Q: A flat patch of helix surface offers a binder oily side chains to cover, but lysine, arginine and glutamate sit around them. How does a nanobody bury the grease without wasting the charge? The case here is a four helix bundle protein from Methanomicrobia, and residues are counted straight along each chain.
Target sequence: MEGGVKMGFLSLDGIFKQRRTRYEMSEDEKFYLMNCSDLLAEIMSVIDGVVVMHDFFWEKVGEGKYEKEMRKCGDAAKSTLSQAEYIKAPDRFKEMHEHLVKGLKYLEDSYKESVVYLADRQREHIARAIELALLGSAELRDGNRQWEKVKAKAKKEGSE
Starting nanobody: QVQLVESGGGSVQAGGSLRLSCAASGSTLSDYTVGWFRQAPGKEREGVAALIGGYTVTYYANSVKGRFTVSLDNAKNTVYLQMNSLKPEDTALYYCAARPGFSLWILAEDAYKYWGQGTQVTVSA

The two are predicted to dock like this:
């Protein structure tokens, strides 16, 4: 498991388990959560691409394979970000969605920096790519924190 | 197996400085990510700073950025946390933690496998 982060990072499993909750959501809210659910595999793929960067930097995997995989991950990040930016978030989920979009922007920039490394081989690009990935993960964690707040408030309102 | 021992805690007045040390045995920290965490009374433990040993990459929580600096002395196999401009809200039990390799979730406590026992920092007004 990626650094034991299953519960300390955006809990997309929590989003999907919410389909069994008793509290009422508007049709716009249900639609929003379904759109996020449809993106889940793509979001996880973008995050998993960080493993490819790690393998290259630690194990010196061949550069041709690294370039192909990193460009593929960068294209996926760009596509996923575009889809997330297109989704209109209802007021209750606005803060969560802003963190999601910002996190994906940072991850796309991280992959762009990794590709720049391939052009000039300057190690500063590796350090920058890692820094950008860490900023992206921090935003995704903040988004999950906002989601947890939405869930807690909805449960309190439902039991009142 | 990595064993971590923190030291350098103590009491200081606001505006002062302290340097915490995290000495490791069993493995070389240059192959690890090392994080510093703190827990104030009644609060959840939070990550404050981290260093990826294989790269010149550090990361800081917003609450300490610009005041705290993390560094690694490979010869002593020790990570330091230099804490400047200390505030009463920095009062906490400070822990160092380590994991092999790289982690995306660098300030999340569940990303770390090895933990020290902690050292107390108290900042008086």
């Amino acid at each position: 498991m990626e650094g034991g982060v299953k519960m300390g990072f955006l809990s997309l499993d929590g989003i999907f388990k919410q389909r069994r909750t008793r509290y009422e959501m508007s049709e716009d809210e249900k639609f929003y959560l379904m759109n996020c659910s449809d993106l889940l595999a793509e979001i996880m793929s973008v995050i998993d691409g960080v493993v490819v960067m790690h393998d290259f930097f630690w194990e010196k995997v061949g550069e041709g394979k690294y370039e192909k995989e990193m460009r593929k991950c960068g294209d996926a990040a760009k596509s996923t970000l575009s889809q997330a930016e297109y989704i209109k978030a209802p007021d209750r989920f606005k803060e969560m969605h802003e963190h999601l979009v910002k996190g994906l922007k940072y991850l796309e920039d991280s992959y762009k920096e990794s590709v720049v490394y391939l052009a000039d081989r300057q190690r500063e690009h590796i350090a920058r790519a890692i820094e950008l990935a860490l900023l992206g993960s921090a935003e995704l964690r903040d988004g999950n924190r906002q989601w947890e707040k939405v869930k807690a408030k909805a449960k309190k309102e439902g039991s009142e | 197996q990595v064993q971590l021992v923190e030291s350098g805690g103590g009491s200081v007045q606001a505006g002062g400085s302290l340097r915490l040390s995290c000495a490791a045995s069993g493995s070389t920290l240059s192959d690890y990510t090392v994080g510093w965490f703190r827990q104030a009374p009644g609060k959840e433990r939070e990550g404050v700073a981290a260093l990826i040993g294989g790269y010149t990459v550090t990361y800081y929580a917003n609450s300490v950025k610009g005041r705290f600096t993390v560094s690694l002395d490979n010869a002593k196999n020790t990570v330091y946390l230099q804490m400047n401009s200390l505030k009463p809200e920095d009062t906490a039990l400070y822990y160092c933690a380590a994991r092999p390799g790289f982690s995306l979730w660098i300030l999340a406590e569940d990303a770390y496998k090895y933990w020290g026992q902690g050292t107390q920092v108290t900042v008086s007004a």

A: On the target, Ile47, Val50, Ile130, Ala133 and Leu134 form much of the oily surface, with Lys6, Arg123, Glu131 and Arg141 among the charges. The nanobody meets it with its second and third binding loops, CDR2 and CDR3. Every structure and every verdict below is computed by a model; none has been measured at the bench. The starting design is the first incumbent.

Q: Begin in CDR3 with Phe102Ala. What does the phenylalanine do?

A: Binder Phe102 lies against target Val50, His54 and Ile130. With alanine there, the design is predicted to bind much more weakly, and the model finds no placement it trusts for the new residue. Probably the small methyl group leaves too much oily surface uncovered. The starting design remains the incumbent.

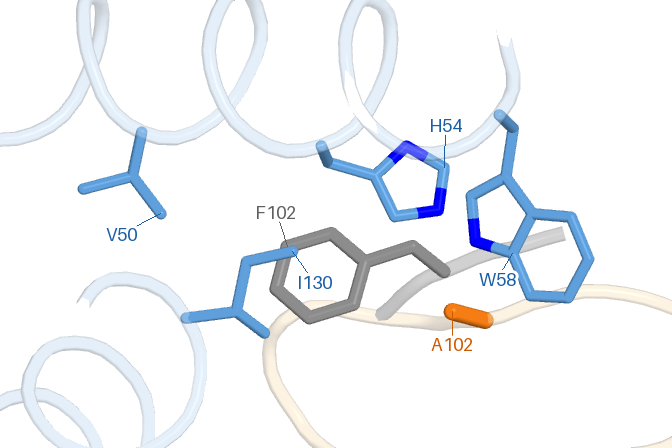
Phe102Ala, with the old side chain in gray, the new one in orange and target residues Val50, His54, Trp58 and Ile130 in blue. Throughout, dashed lines are the polar contacts of just the one model drawn; some don't hold up in repeat predictions, and the text doesn't count them.

Q: Next is Trp105Phe, one aromatic ring for another.

A: Binder Trp105 rests on target Val5 and Ser137. The replacement is predicted to impair binding, and again no reliable contacts can be read for the new side chain. Phenylalanine is smaller than tryptophan, so lost coverage is a reasonable guess. The incumbent stands.

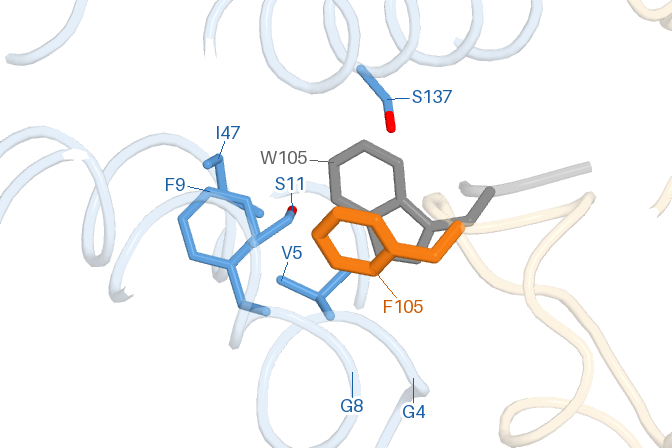
Trp105Phe beside target residues including Val5, Phe9, Ile47 and Ser137.

Q: Now a pair: Gly53Ala in CDR2 and Ser103Asn in CDR3.

A: Gly53 has no lasting contact with the target, and Ser103 only grazes target Gly3 and Leu134. Together the replacements are predicted to improve binding. Ala53 still touches nothing steadily, Asn103 lightly meets target Val51 and Leu134, and binder Tyr55 now also covers target Ala127. These small shifts hardly explain the gain, and the pair cannot be separated. Ala53 and Asn103 carry forward in the new incumbent.

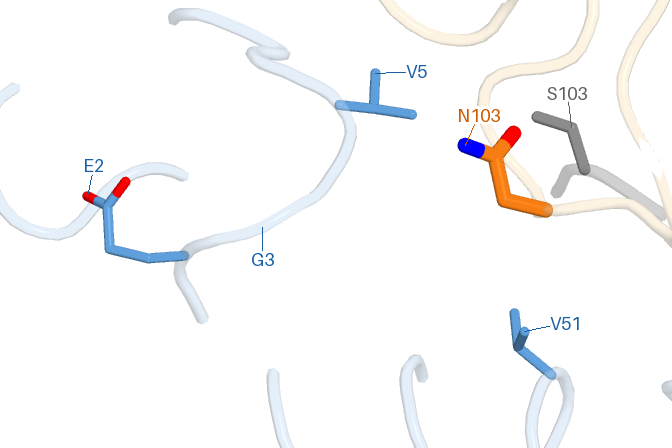
Ser103Asn near target Glu2, Gly3, Val5 and Val51.

Q: On that incumbent, take Phe102Asp with Asp110Glu.

A: Phe102 now covers target His54, Asp55 and Ile130, while Asp110 comes near target Gly4. The double replacement is expected to be a far weaker binder, with neither new residue confidently placed. A likely factor is that Asp102 puts a negative charge beside target Asp55 and oily Ile130, though Asp110Glu changes at the same time. The incumbent is kept.

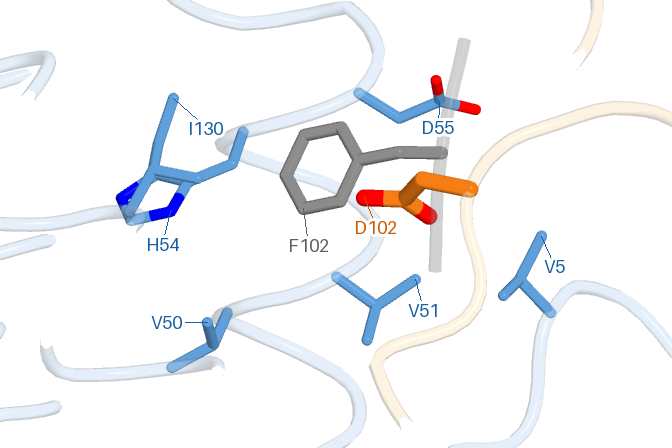
Phe102Asp among target residues Val50, Val51, His54, Asp55 and Ile130.

Q: What about two large aromatics, Val57Phe in CDR2 and Ala108Trp in CDR3?

A: Val57 nestles against target Ala127, Ile130 and Glu131; Ala108 has no steady partner. This round is predicted to bind much more weakly. Trp108 does reach target Val5, Met7, Leu140, Arg141 and Asn144, but Phe57 keeps only Leu134, the binder shifts, and Tyr55 loses Arg123, Ile126 and Ala127. The added bulk may not fit the earlier arrangement, and the blame cannot be divided. The incumbent is unchanged.

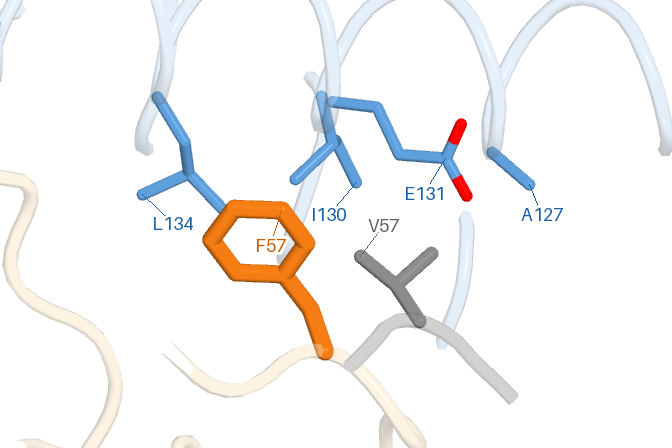
Val57Phe by target Ala127, Ile130, Glu131 and Leu134.

Q: Then a single replacement, Ala111Glu, late in CDR3.

A: Ala111 makes no lasting contact. The glutamate version is predicted to bind more tightly, yet Glu111 has no steady partner either, and the binder settles in a somewhat different position. The contacts do not account for the improvement. Glu111 joins Ala53 and Asn103 in the incumbent.

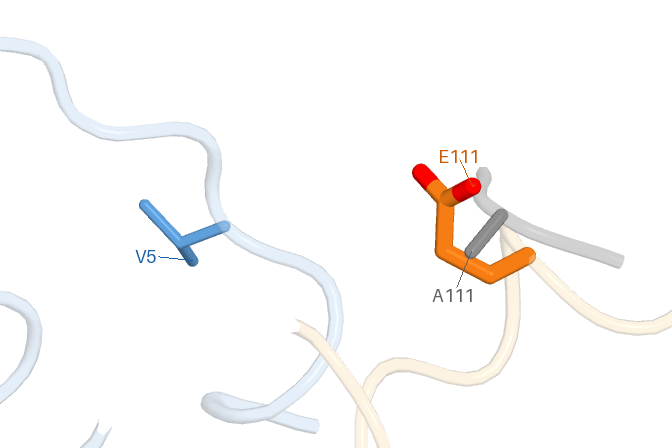
Ala111Glu, shown with target Val5.

Q: Back to position 102, with Phe102Asn: polar, but uncharged.

A: The phenylalanine again covers target His54, Asp55 and Ile130. Asparagine is predicted to impair binding severely, and its position cannot be modelled with confidence. Its polar amide is probably a poor substitute for an aromatic ring against Ile130. No change to the incumbent.

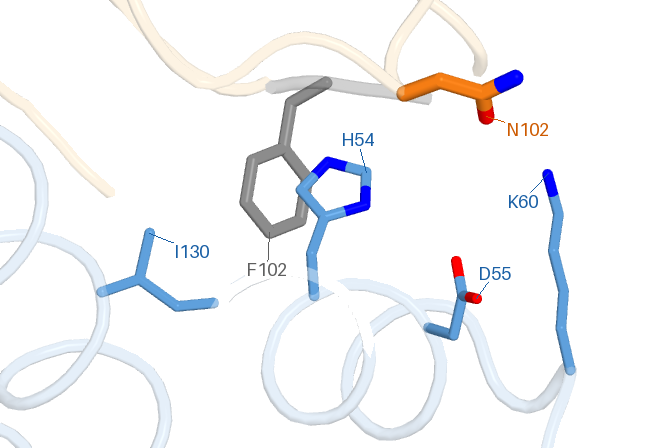
Phe102Asn with target His54, Asp55, Lys60 and Ile130.

Q: Position 108 returns as Ala108Glu.

A: In the incumbent, Ala108 just brushes target Gly3. With glutamate, the design is expected to be a stronger binder. Glu108 lies along target Lys6 and forms a salt bridge with target Arg141; elsewhere, binder Asp110 pairs with Lys6, Leu104 reaches Ile47 and Trp105 reaches Gly3. A negative side chain between two positive ones is the likely benefit. The incumbent now carries Ala53, Asn103, Glu108 and Glu111.

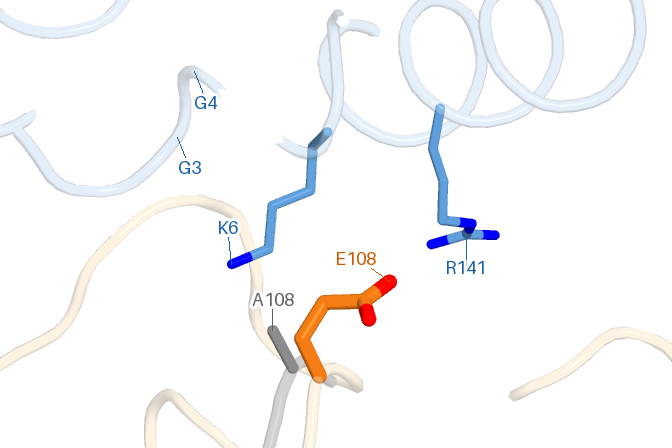
Ala108Glu near target Gly3, Gly4, Lys6 and Arg141.

Q: If negative charge can pair there, consider Arg99Glu, at the start of CDR3.

A: Arg99 has no steady contact with the target. Reversing its charge is predicted to weaken binding greatly. Glu99 finds no partner, while Tyr55 loses Arg123, Leu104 loses Ile47 and Trp105 loses Gly3. With no direct contact at 99 before or after, the cause stays open; the arginine may matter within the nanobody itself. The incumbent holds.

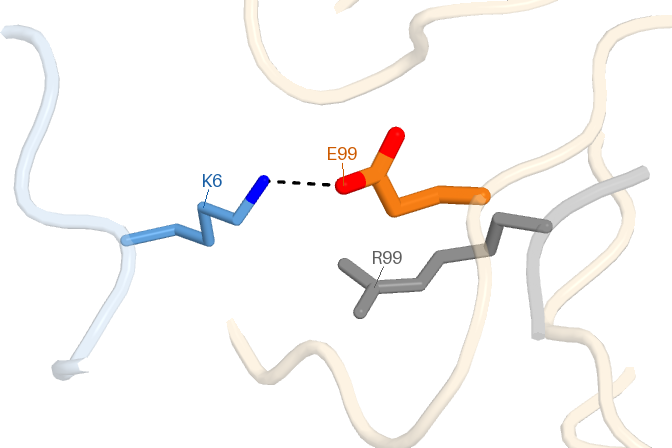
Arg99Glu, shown with target Lys6.

Q: Two trims come together next: Leu104Val and Glu111Asp.

A: Leu104 covers target Ile47, Val50, Ala133 and Leu134, and its backbone hydrogen-bonds to Ser137. Glu111 now has a salt bridge with target Lys6, though it sits near like-charged Glu2. The pair is predicted to bind more weakly. Val104 keeps the backbone bond but touches only Ile47 and Ser137, and Asp111 has no steady contact. Both side chains are shorter, which could cost reach, but neither can be singled out. The incumbent is retained.

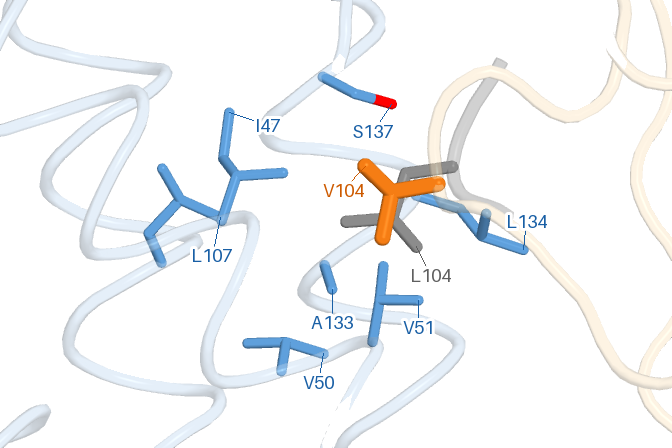
Leu104Val against target Ile47, Val50, Ala133, Leu134 and Ser137, among others.

Q: And Ile52Asn, in CDR2?

A: Ile52 makes only light contact with target Ile130 and Leu134. The asparagine version is expected to be a much weaker binder. Asn52 loses even that touch; Tyr55 gives up Arg123 and Ile126 while gaining His54, and Val57 gives up Ala127. A polar group probably suits this oily setting badly. The incumbent stays put.

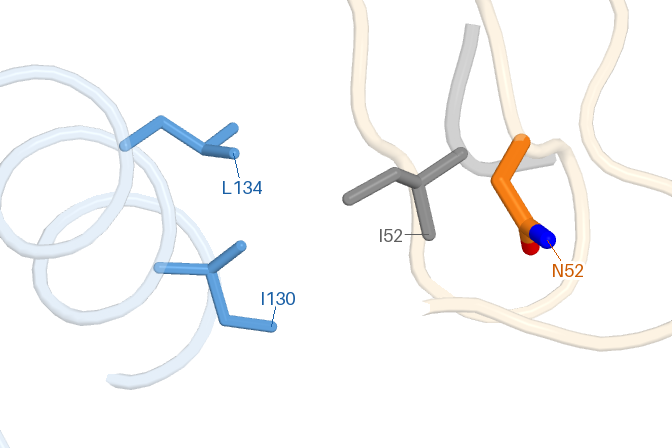
Ile52Asn beside target Ile130 and Leu134.

Q: Try Tyr59Val, which swaps an aromatic for a small oily side chain.

A: Tyr59 lies on target Leu134. The replacement is predicted to impair binding by a wide margin, even though Val59 still touches Leu134 and Tyr55 gains Phe57. Valine's smaller surface may be part of the reason, but the listed contacts alone do not explain so large a loss. The incumbent survives.

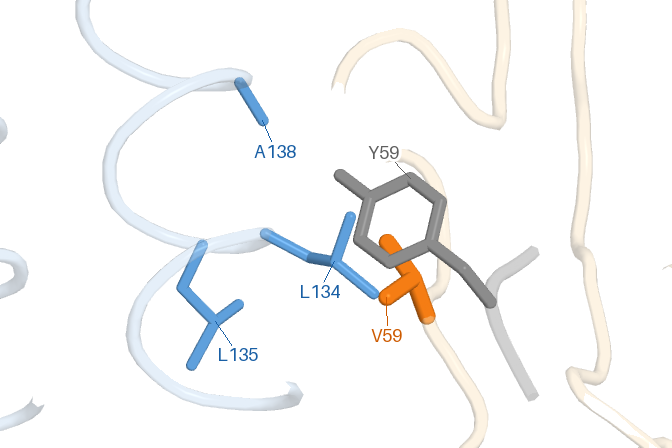
Tyr59Val with target Leu134, Leu135 and Ala138.

Q: Next, Tyr55Arg and Val57Thr, side by side in CDR2.

A: Tyr55 hydrogen-bonds through its side chain to the backbone of target His54 and covers Arg123, Ile126 and Ile130. Val57 covers Ala127, Ile130 and Glu131. Together the replacements are predicted to bind far more weakly. Arg55 bonds to the backbone of Asp55 and keeps Ile130; Thr57 keeps only Ile130. Giving up oily and aromatic surface for polar groups is a plausible cause, shared between the two. The incumbent remains.

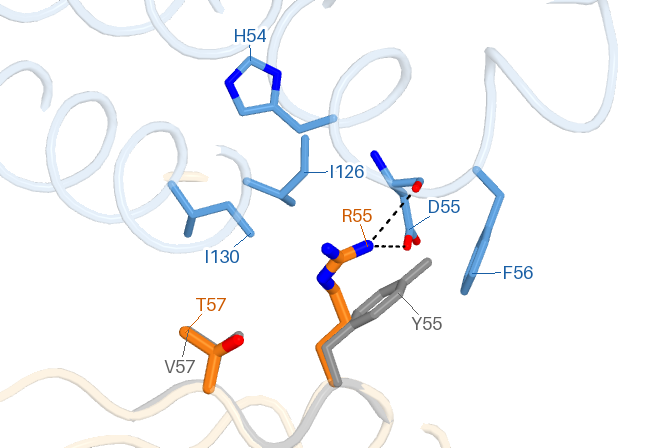
Tyr55Arg and Val57Thr, the old binder laid onto the new pose, with target His54, Asp55, Phe56, Ile126 and Ile130.

Q: How about a charge at the center of CDR3: Leu104Asp?

A: Leu104 still spans target Ile47, Val50, Ala133 and Leu134, with its backbone bonded to Ser137. Aspartate is predicted to weaken binding. Asp104 gains hydrogen bonds to Ser137 and, from its backbone, to Arg141, but it leaves the oily residues and the binder shifts. New polar bonds seemingly do not repay the lost oily cover. The incumbent is untouched.

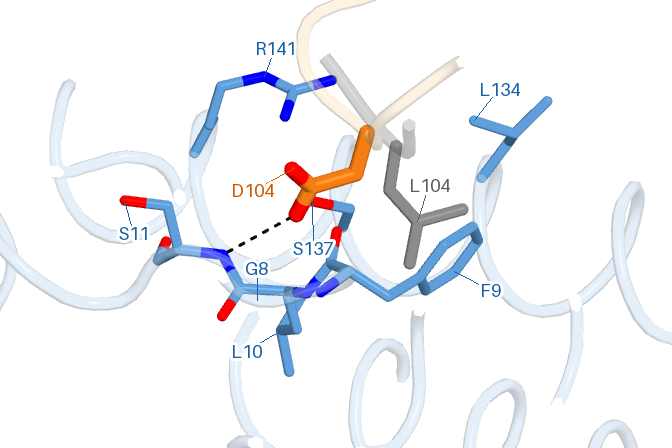
Leu104Asp with target residues including Leu134, Ser137 and Arg141.

Q: Gly54Asp comes with Glu108Trp. One adds a charge, the other removes one.

A: Gly54 grazes target Arg123; Glu108 lines Lys6 and pairs with Arg141. This combination is predicted to be a much weaker binder. Asp54 does form a salt bridge with Arg123, but Trp108 keeps only Arg141, without the charge pairing, and Glu111 loses its bridge to Lys6. Lost charge pairing is a fair suspect, though the edits are not separated. The incumbent continues.

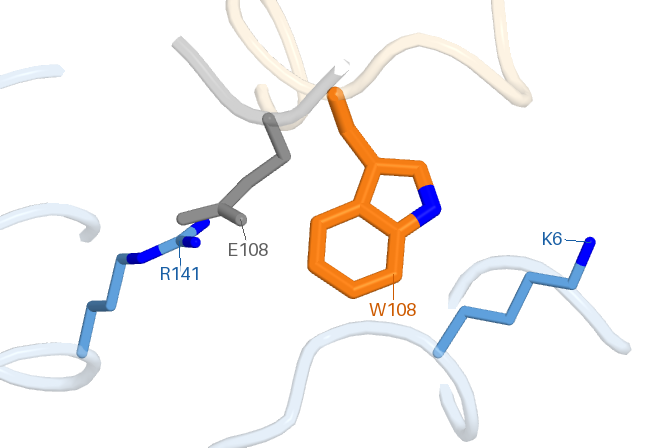
Glu108Trp near target Lys6 and Arg141.

Q: Now Val57Ile with Glu111Leu.

A: Val57 touches target Ala127, Ile130 and Glu131, and Glu111 pairs with Lys6 close to Glu2. The pair is expected to bind far more weakly. Ile57 keeps all three of its contacts, whereas Leu111 has no steady one. Leucine cannot pair with Lys6, which may contribute, but the pairing leaves position 57 unresolved. The incumbent is still in place.

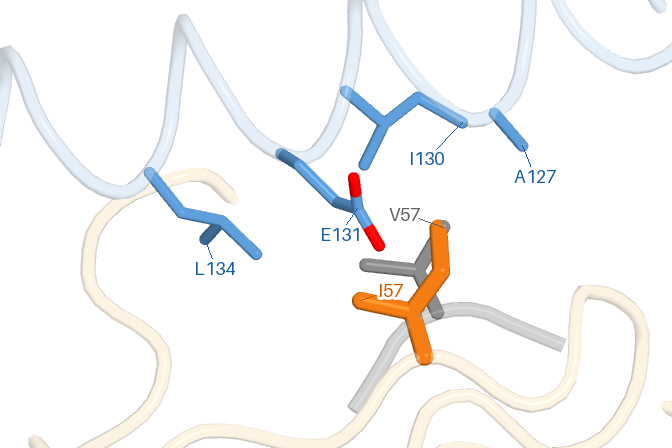
Val57Ile against target Ala127, Ile130, Glu131 and Leu134.

Q: Finally, Tyr55Arg with Phe102Val.

A: Tyr55 holds the His54 backbone and covers Arg123, Ile126 and Ile130; Phe102 covers Val51 and Ile130. The double replacement is predicted to impair binding. Arg55 bonds to the backbones of His54 and Asp55 and keeps Ile130, but sits near like-charged Arg123. Val102 only skims Val51, His54 and Asp55. Charge repulsion and a smaller oily side chain could both contribute.

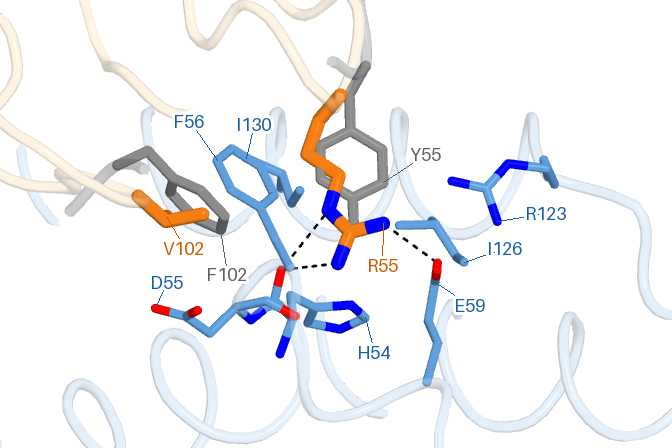
Tyr55Arg and Phe102Val with target His54, Asp55, Arg123, Ile126 and Ile130, among others.

Q: Which design is left as the overall best?

A: The incumbent with Gly53Ala, Ser103Asn, Ala108Glu and Ala111Glu. It is predicted to bind far more tightly than the starting design, though the modelled interface earns only moderate confidence.
Final nanobody: QVQLVESGGGSVQAGGSLRLSCAASGSTLSDYTVGWFRQAPGKEREGVAALIAGYTVTYYANSVKGRFTVSLDNAKNTVYLQMNSLKPEDTALYYCAARPGFNLWILEEDEYKYWGQGTQVTVSA

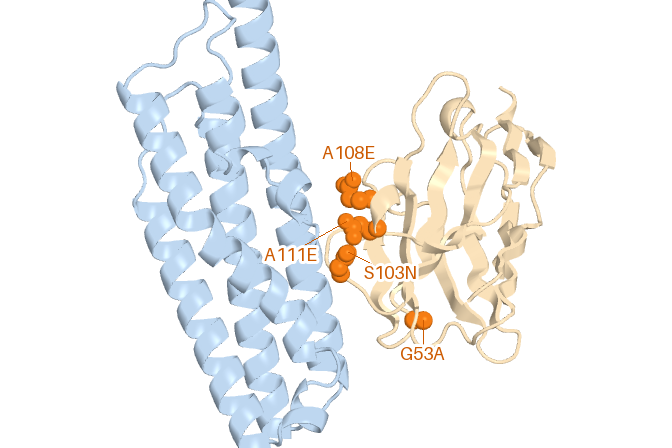
The whole final complex, target in pale blue and binder in pale orange, with side chains that differ from the start as orange spheres.

Q: What, then, does this target want from a binder?

A: The predictions favor a broad oily and aromatic surface, edged with negative charge. In CDR3, position 102 favors phenylalanine: alanine and asparagine each fare much worse alone, while aspartate and valine also lose, but in company. Position 104 favors leucine over aspartate, and probably over valine. Position 105 favors tryptophan over phenylalanine.

In CDR2, isoleucine at 52 and tyrosine at 59 are each supported by a single replacement tried alone. Tyrosine at 55 and valine at 57 look worth keeping, but their alternatives were only tried alongside other edits.

Near target Lys6 and Arg141, glutamate at 108 is the clearest charge match. Glutamate at 111 also helps in the predictions, though its initial gain is unexplained; Asp110 adds a modelled bridge to Lys6. What to avoid is polar or shrunken side chains over the oily patch, and negative charge placed without regard to position: Arg99 is best left alone, even though its role is unclear. A new hydrogen bond or salt bridge does not by itself promise a better predicted binder.